User: How does a minibinder grip a site made of exposed backbone, greasy side chains and charged arginines? The target is a bacterial acetyltransferase.

Target: MKFDGRCRISPGAIFEAGKGGCVRIGHNCDVRHGAMILGFGGRVRLGRNVSLNPYSIIYGHGGVNIGDDVRIAAHVVIVAFNHRFADRDKPIKKQGNTKKGIEIGNDVWIGAGAKILDGTRIADGCVIGANAVLSGQTVPFGIYAGAPAKLIKLRGAPG

Starting binder: MKKSYSEGDYSVSAYLEDGLYYLSFRNKNNGTLEIEFDPDDEISDPDVLLAIVKSLPGKSTPSQRRLARMMLKLLEKLQEEEEEEQ

Backbone model:
């Protein structure tokens, strides 16, 4: 795909770092209609040549770091927090959150509708299938699919 | 090189670092947004700047048009100084 060097921020995109937070968007990023980067006081960083397609949401509570050349399709949710809920004698909203954060490497493709959960580490070169629900750590060049997501194969080899 | 403007709870700045332009917006109630541009990009495009301003949430006191014009002015000043220095 040929990249023309333009940074595109479509109408209806929302950037909200939150008090004490920071959102940084690198060169040649494409942030499309209805996409939201909601920092909630965390740090959200997109590298260069990142596309965040329509209606995708980044919740930045525990931090989200996205490398270069990442394609995030439509309706993706990247959620860098989780509610604690183990104590059944308290309302969930009174049990606090985890904020482990999310790291996404370079040259990654996240398919439409995927959910990337708190604490996830996506290695370089990964492909995340449409509607996958991903947590944990991936291996470089892994293709992950399903809910919960599982390694299907590696890009280009040994396949 | 850095050009800045502050008013009340808001500050905007533009600077050049490693051959790339940065536009930074800070708000006491909403933290910092920073966007990196290539010098050859449409950094003076009013629609891009207005989209950035409209994407800023919450308790803004300055009008969106005023903030977009100030951001554009800072970028233009920074570009002019870069061209004079080669």
């Amino acid at each position: 795909m040929k990249f023309d060097g333009r940074c595109r921020i479509s109408p209806g995109a929302i950037f909200e770092a939150g008090k004490g937070g920071c959102v940084r968007i690198g060169h040649n990023c494409d942030v499309r209609h209805g996409a939201m980067i909601l920092g909630f006081g965390g740090r959200v960083r997109l590298g260069r040549n990142v596309s965040l397609n329509p209606y995708s949401i980044i919740y930045g509570h525990g931090g989200v770091n996205i490398g270069d050349d990442v394609r995030i399709a439509a309706h993706v949710v990247i959620v860098a927090f989780n509610h604690r809920f183990a104590d059944r004698d308290k309302p969930i909203k009174k049990q606090g959150n985890t904020k482990k954060g999310i790291e996404i490497g370079n040259d990654v493709w996240i398919g439409a509708g995927a959910k990337i959960l708190d604490g996830t580490r996506i290695a370089d070169g990964c492909v995340i299938g449409a509607n996958a629900v991903l947590s944990g750590q991936t291996v470089p060049f892994g293709i992950y699919a399903g809910a919960p997501a599982k390694l299907i194969k590696l890009r280009g080899a040994p396949g | 090189m850095k050009k800045s403007y502050s008013e009340g709870d808001y500050s905007v700045s533009a600077y050049l670092e490693d051959g790339l332009y940065y536009l930074s917006f800070r708000n006491k109630n909403n933290g910092t947004l920073e966007i990196e541009f290539d010098p050859d990009d449409e950094i003076s495009d009013p629609d891009v700047l207005l989209a950035i301003v409209k994407s800023l949430p919450g308790k803004s006191t300055p009008s969106q048009r005023r903030l977009a014009r100030m951001m554009l002015k800072l970028l233009e000043k920074l570009q002019e100084e870069e061209e004079e220095e080669q």

Advisor: It has to satisfy backbone hydrogen bonds while fitting the side chains around them. At the start, the binder's fourth strand pairs with target Gly18, Gly21, Val23 and Ile25. Binder Leu33 rests against target Phe15, Val23 and Ile25, and binder Glu34 forms a salt bridge with target Arg24. Every structure and outcome here is computed, not measured.

User: Do G31S and T32W together impair predicted binding?

Advisor: Yes, predicted binding is impaired, and both are dropped. In the fourth strand, binder Gly31 pairs with target Gly18, and binder Thr32 with target Gly21 and Val23. The variant has no reliable docked position, so crowding of this pairing is only a guess.

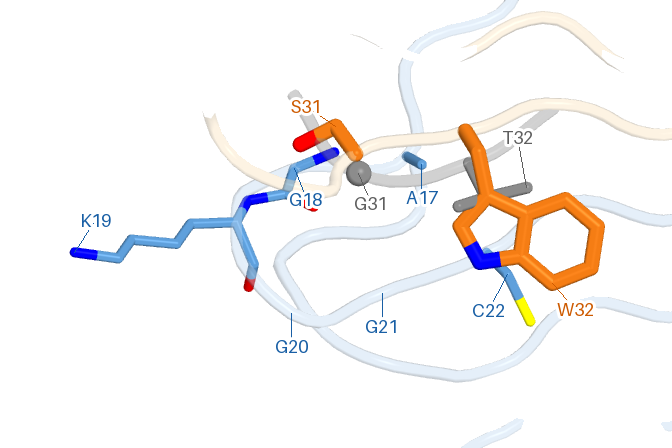
G31S and T32W near target Gly18, Gly21 and Cys22, with old side chains gray, new ones orange and target residues blue. Here and below, any dashes link polar atoms that lie close in one sampled model; the discussion ignores those that don't recur across predictions.

User: Are L20Y and V53K bad news for modelled binding?

Advisor: No, predicted binding rises sharply, and both are carried forward. Leu20, in the binder's third strand, has no steady contact, whereas tyrosine lies against target His27 and Arg48, plausible partners for an aromatic ring. Position 53, in the first helix, makes no lasting contact either way. The binder also shifts: its Glu36 gains a salt bridge to target Arg48, and its Lys54 bonds to the backbone of target Pro11. Neither swap can take sole credit.

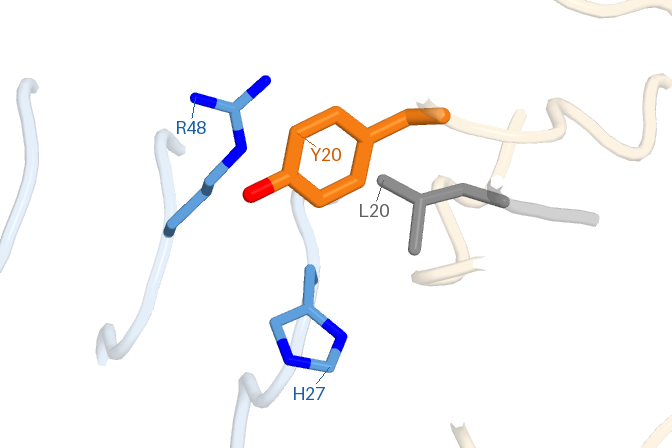
L20Y with target His27 and Arg48.

User: Would I35T be expected to raise or lower binding against the best design so far?

Advisor: It is predicted to lower it greatly, so the swap is discarded. Binder Ile35, in the fourth strand, grazes target Ile9 and Ile25; threonine grazes only the latter. Such light contacts explain little, but a hydroxyl may be costly in these greasy surroundings.

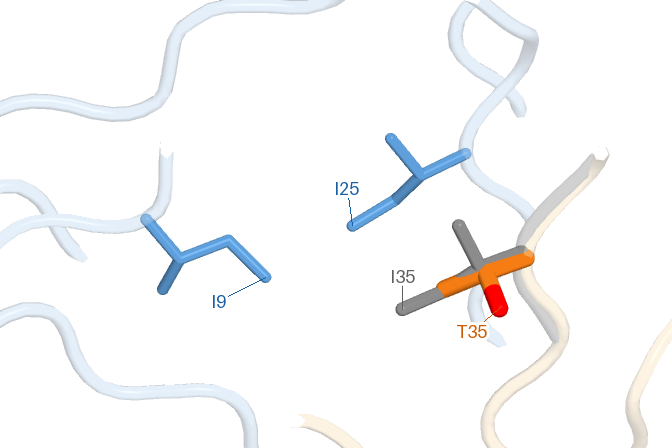
I35T with target Ile9 and Ile25.

User: How would you classify Y20D, S44L and D47Y together?

Advisor: Strongly affinity-reducing in the prediction, so none stays. Binder position 20 trades ring packing for a salt bridge with target Arg48. Tyr47, in the binder's first helix, reaches target Met1, Cys7 and Pro11, where aspartate only brushes target Arg6. Loop position 44 still has no steady partner. Binder Leu33 and Lys54 both lose target Phe15, so the new contacts may come at the expense of existing packing.

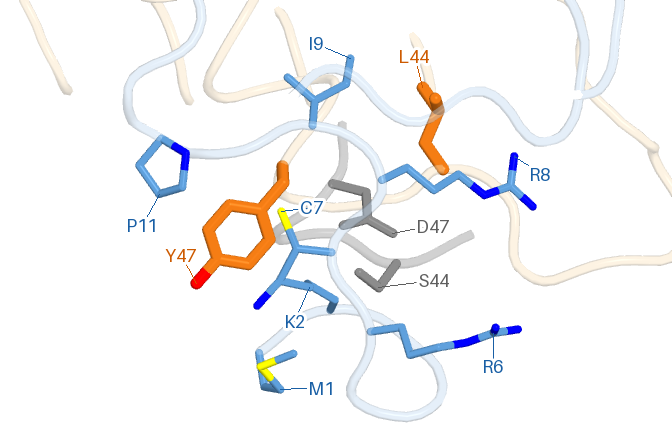
D47Y and S44L with target Met1, Arg6, Cys7 and Pro11.

User: What happens to predicted binding with D38H?

Advisor: It likely goes up, and the swap is kept. This binder loop position touches target His27 before and after, so the contacts leave the gain unexplained. Perhaps a second ring fits against that histidine better than a carboxylate.

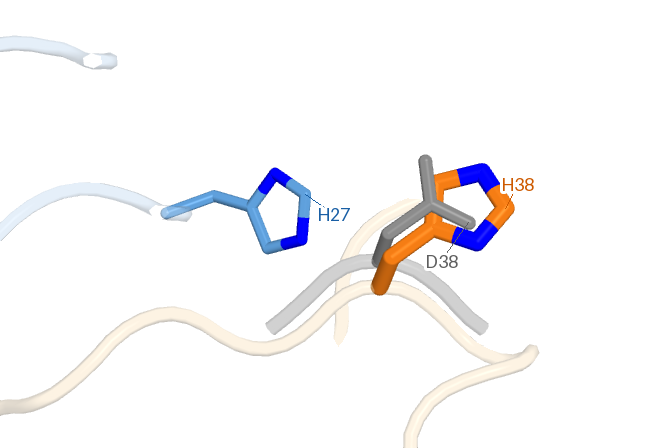
D38H with target His27.

User: Is modelled binding impaired by S6T, I35V and K59A?

Advisor: Not at all; it is predicted to improve, and all three join the best design so far. Binder Val35 settles against target Cys7, replacing isoleucine's glancing contacts, although binder Asn30 loses a hydrogen bond to target Gly18. Binder positions 6 and 59, in a strand and a loop, have no steady contacts. Valine is shaped like threonine but is nonpolar, which suggests polarity is threonine's problem, though valine's own contribution isn't isolated.

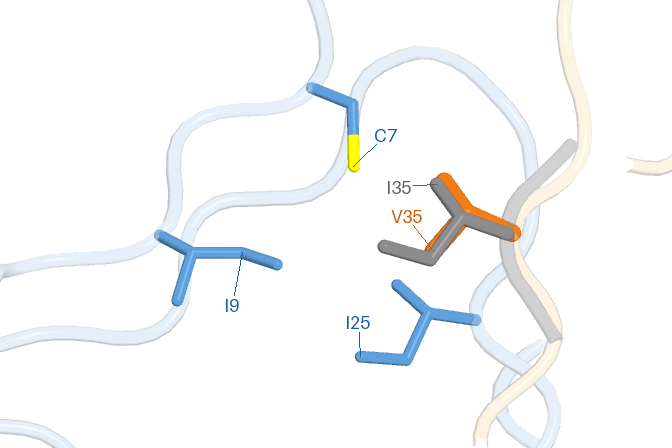
I35V with target Cys7, Ile9 and Ile25.

User: Is L50F bad news?

Advisor: No, modelled binding rises, and the swap stays. In the binder's first helix, Leu50 touches target Ile9, while phenylalanine also covers target Met1 and Pro11. The broader ring probably buries more of this hydrophobic patch.

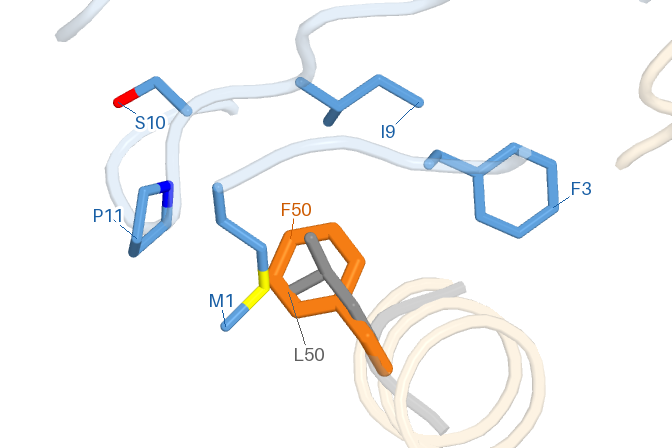
L50F with target Met1, Ile9 and Pro11.

User: Would E36N, F37I and F50V be expected to raise or lower binding?

Advisor: They are predicted to lower it steeply, so all are rejected. They remove the charge binder Glu36 offers target Arg48, the Phe37 ring that skims target His27, and the Phe50 ring on the hydrophobic patch. No dependable arrangement of the complex emerges, and the blame can't be divided.

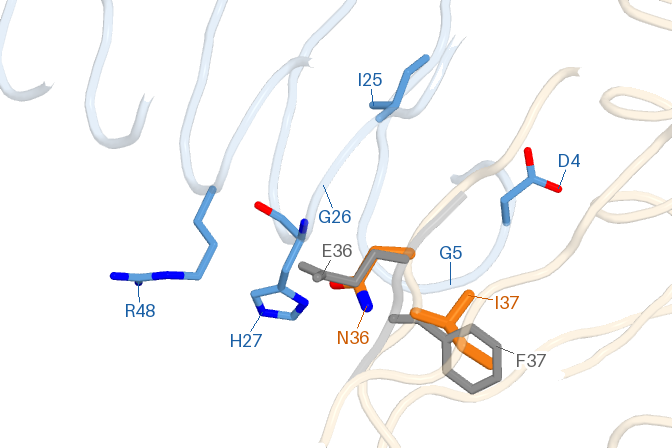
E36N and F37I near target Ile25, His27 and Arg48.

User: How would you classify T32F?

Advisor: Strongly affinity-reducing, by prediction, so threonine stays. Binder Phe32 keeps the backbone bonds to target Gly21 and Val23 and the packing on target Cys22. Elsewhere, binder Asn30 regains its bond to target Gly18, but binder Tyr15 loses its hydrogen bond to target Arg24, and binder Leu33 and Lys54 leave target Phe15. A bulky ring here may disturb the wider fit, consistent with the tryptophan variant.

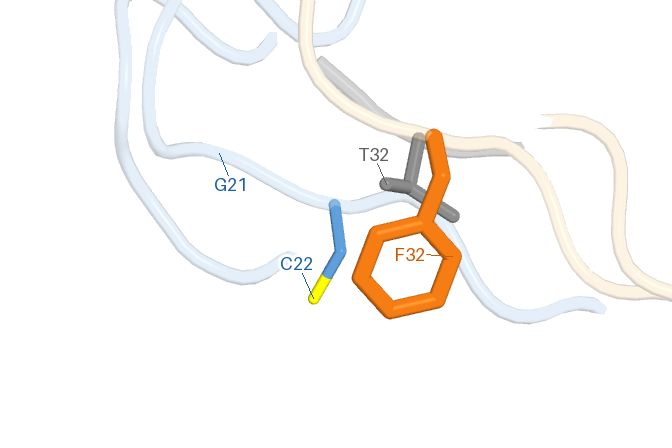
T32F with target Gly21 and Cys22.

User: What happens with N30Q and E42I?

Advisor: Predicted binding stays put, and neither is adopted. Binder position 30, in the fourth strand, keeps its backbone bond to target Gly18. Ile42, in a binder loop, brushes target Gly5 where glutamate has no steady contact, and binder Phe37 now meets that glycine too, with no evident benefit.

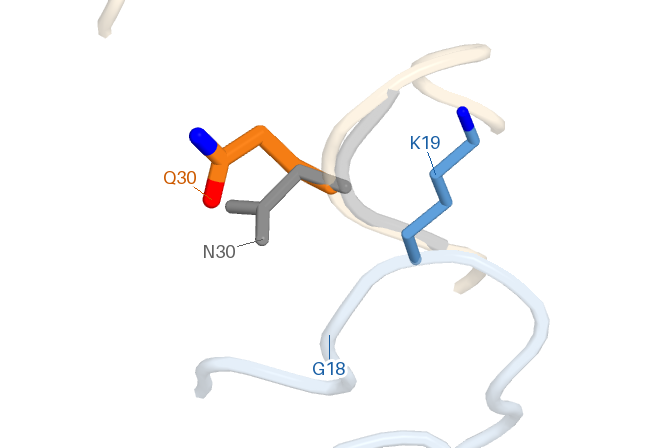
N30Q with target Gly18 and Lys19.

User: Do E36R and F50A impair computed binding?

Advisor: Yes, severely in the prediction, so both go. No trustworthy complex is found. Arginine at binder position 36 would put a positive charge by target Arg48, and alanine at binder position 50 would uncover target Met1, Ile9 and Pro11. Either could be responsible.

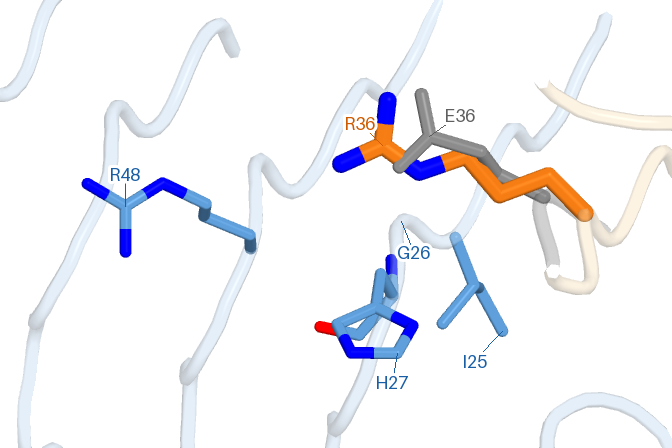
E36R near target His27 and Arg48.

User: Are E17R, A51Y and K54R bad news?

Advisor: They are neutral news for predicted binding and aren't retained. Arg17, in the binder's second strand, puts like charge near target Arg24, which glutamate only grazes. In the first helix, binder position 51 switches from target Phe3 to Ile9. Binder Arg54 keeps lysine's bonds to the backbone of target Pro11 and Ala13, but leans on Pro11 instead of Phe15. Gains and losses may cancel.

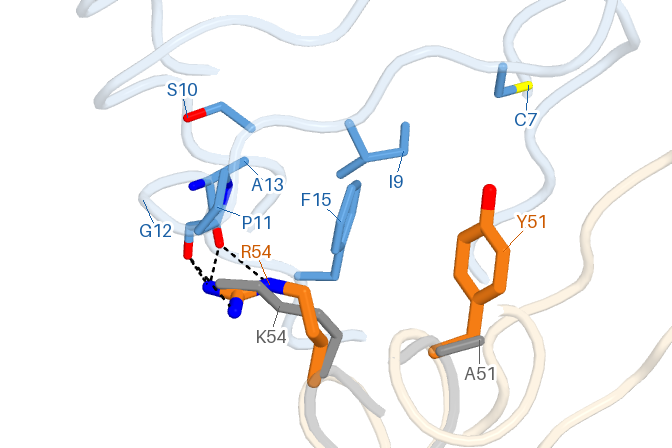
K54R and A51Y with target Ile9, Pro11, Ala13 and Phe15.

User: Would F37Y and S60E be expected to raise or lower binding?

Advisor: Lower it, according to the prediction, so both are left out. Binder Tyr37 lies against target Arg6, whereas phenylalanine skims target His27. Binder loop position 60 has no steady contact in either form. These contacts don't explain the decline.

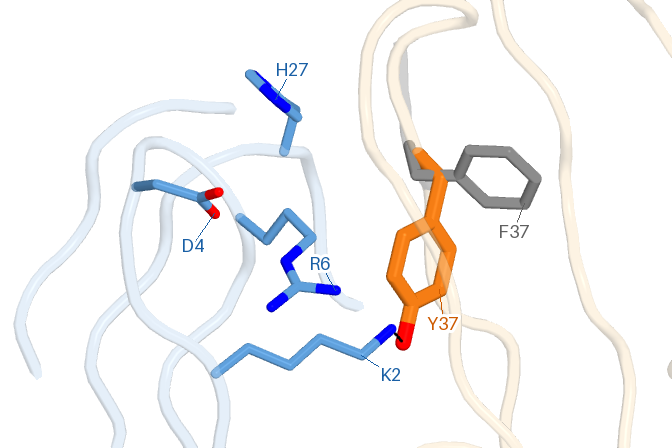
F37Y with target Arg6 and His27.

User: How would you classify N30Q with E76N?

Advisor: Neutral in the prediction, and not carried forward. Binder Gln30 holds target Gly18 through its backbone, as asparagine does. Position 76, in the binder's second helix, has no lasting contact before or after.

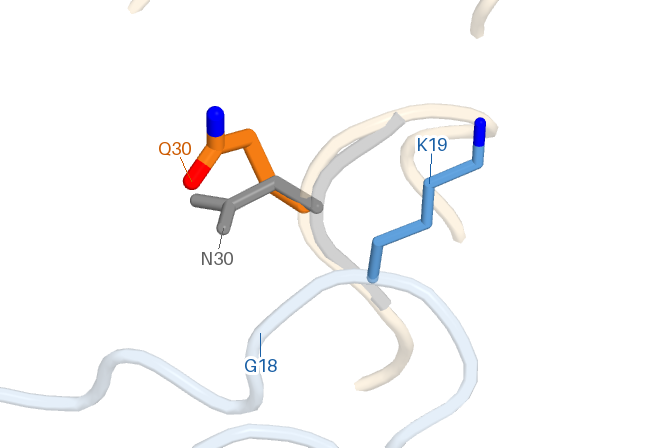
N30Q beside target Gly18 and Lys19.

User: What happens when N30Q comes with M70K?

Advisor: Modelled binding holds level, so the best design so far stands. The backbone bond to target Gly18 persists, and neither methionine nor lysine at position 70, in the binder's second helix, steadily engages the target.

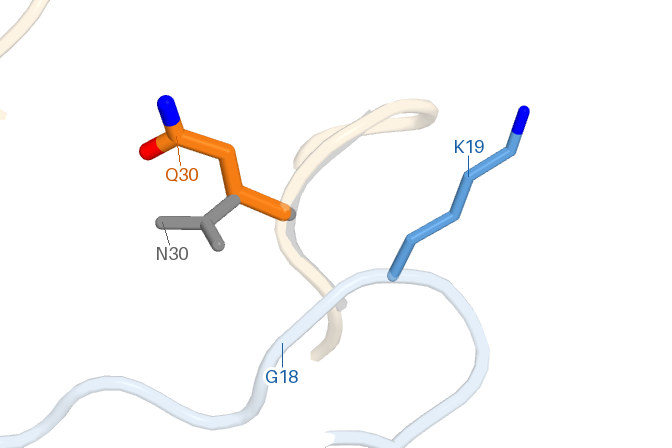
N30Q near target Gly18 and Lys19.

User: Is computed binding impaired by S44T and Q79R?

Advisor: No, it is predicted to be preserved, though neither is kept. These binder positions, in a loop and the second helix, lack steady target contacts before and after, which probably explains the indifference.

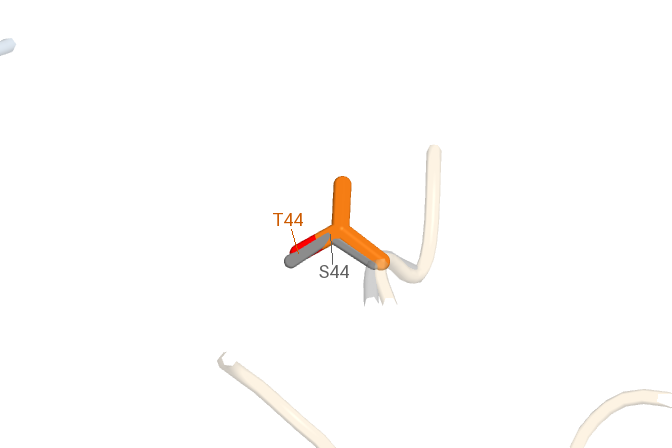
S44T, with no target residue close enough to draw.

User: Are Y15Q, N30Y and L33V bad news?

Advisor: Yes, predicted binding suffers, and they are set aside. Gln15, in the binder's second strand, loses tyrosine's hydrogen bond to target Arg24. Binder Val33 keeps target Phe15 but no longer reaches Val23 or Ile25, and binder Lys54 loses target Phe15. Binder Tyr30 retains the backbone bond to target Gly18. The shorter side chains at 15 and 33 are plausible causes, but neither is tested alone.

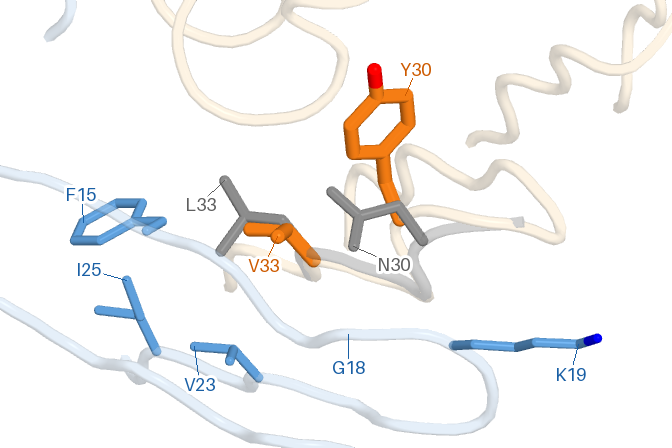
N30Y and L33V with target Phe15, Gly18, Val23 and Ile25.

User: Which design is best overall, and what does this target want?

Advisor: The design from the L50F round, carrying S6T, L20Y, I35V, D38H, L50F, V53K and K59A. It is predicted to bind far better than the start, with a confidently modelled interface.

Final binder: MKKSYTEGDYSVSAYLEDGYYYLSFRNKNNGTLEVEFHPDDEISDPDVLFAIKKSLPGASTPSQRRLARMMLKLLEKLQEEEEEEQ

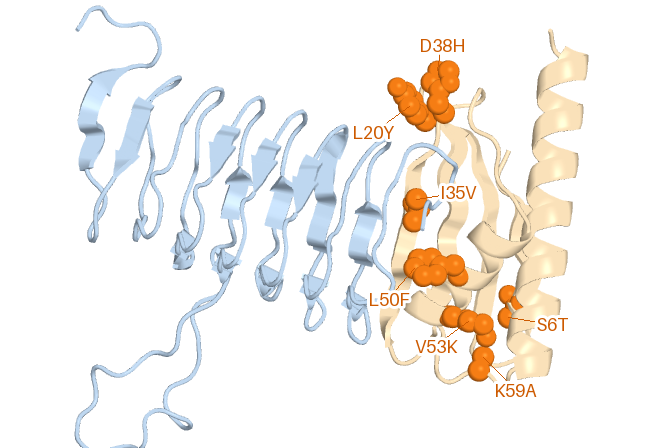
The final complex, with the target pale blue, the binder pale orange and side chains that differ from the start as orange spheres.

The predictions favor a binder strand, residues 30 to 36, paired with the target's backbone, with compact Thr32 and a nonpolar residue at 35. They favor broad hydrophobic cover, with binder Leu33 on target Phe15, Val23 and Ile25, and binder Phe50 on target Met1, Ile9 and Pro11. Binder Glu34 and Glu36 supply acids for target Arg24 and Arg48, binder Tyr20 and His38 set rings against target His27, and binder Tyr15 and Lys54 add hydrogen bonds.

The clearest things to avoid, because the predictions for single swaps show them, are a bulky ring at binder position 32 and polar threonine at 35. Combined swaps also argue, less firmly, against shrinking binder residues 33 or 50, or giving up the ring at 20 or the acid at 36.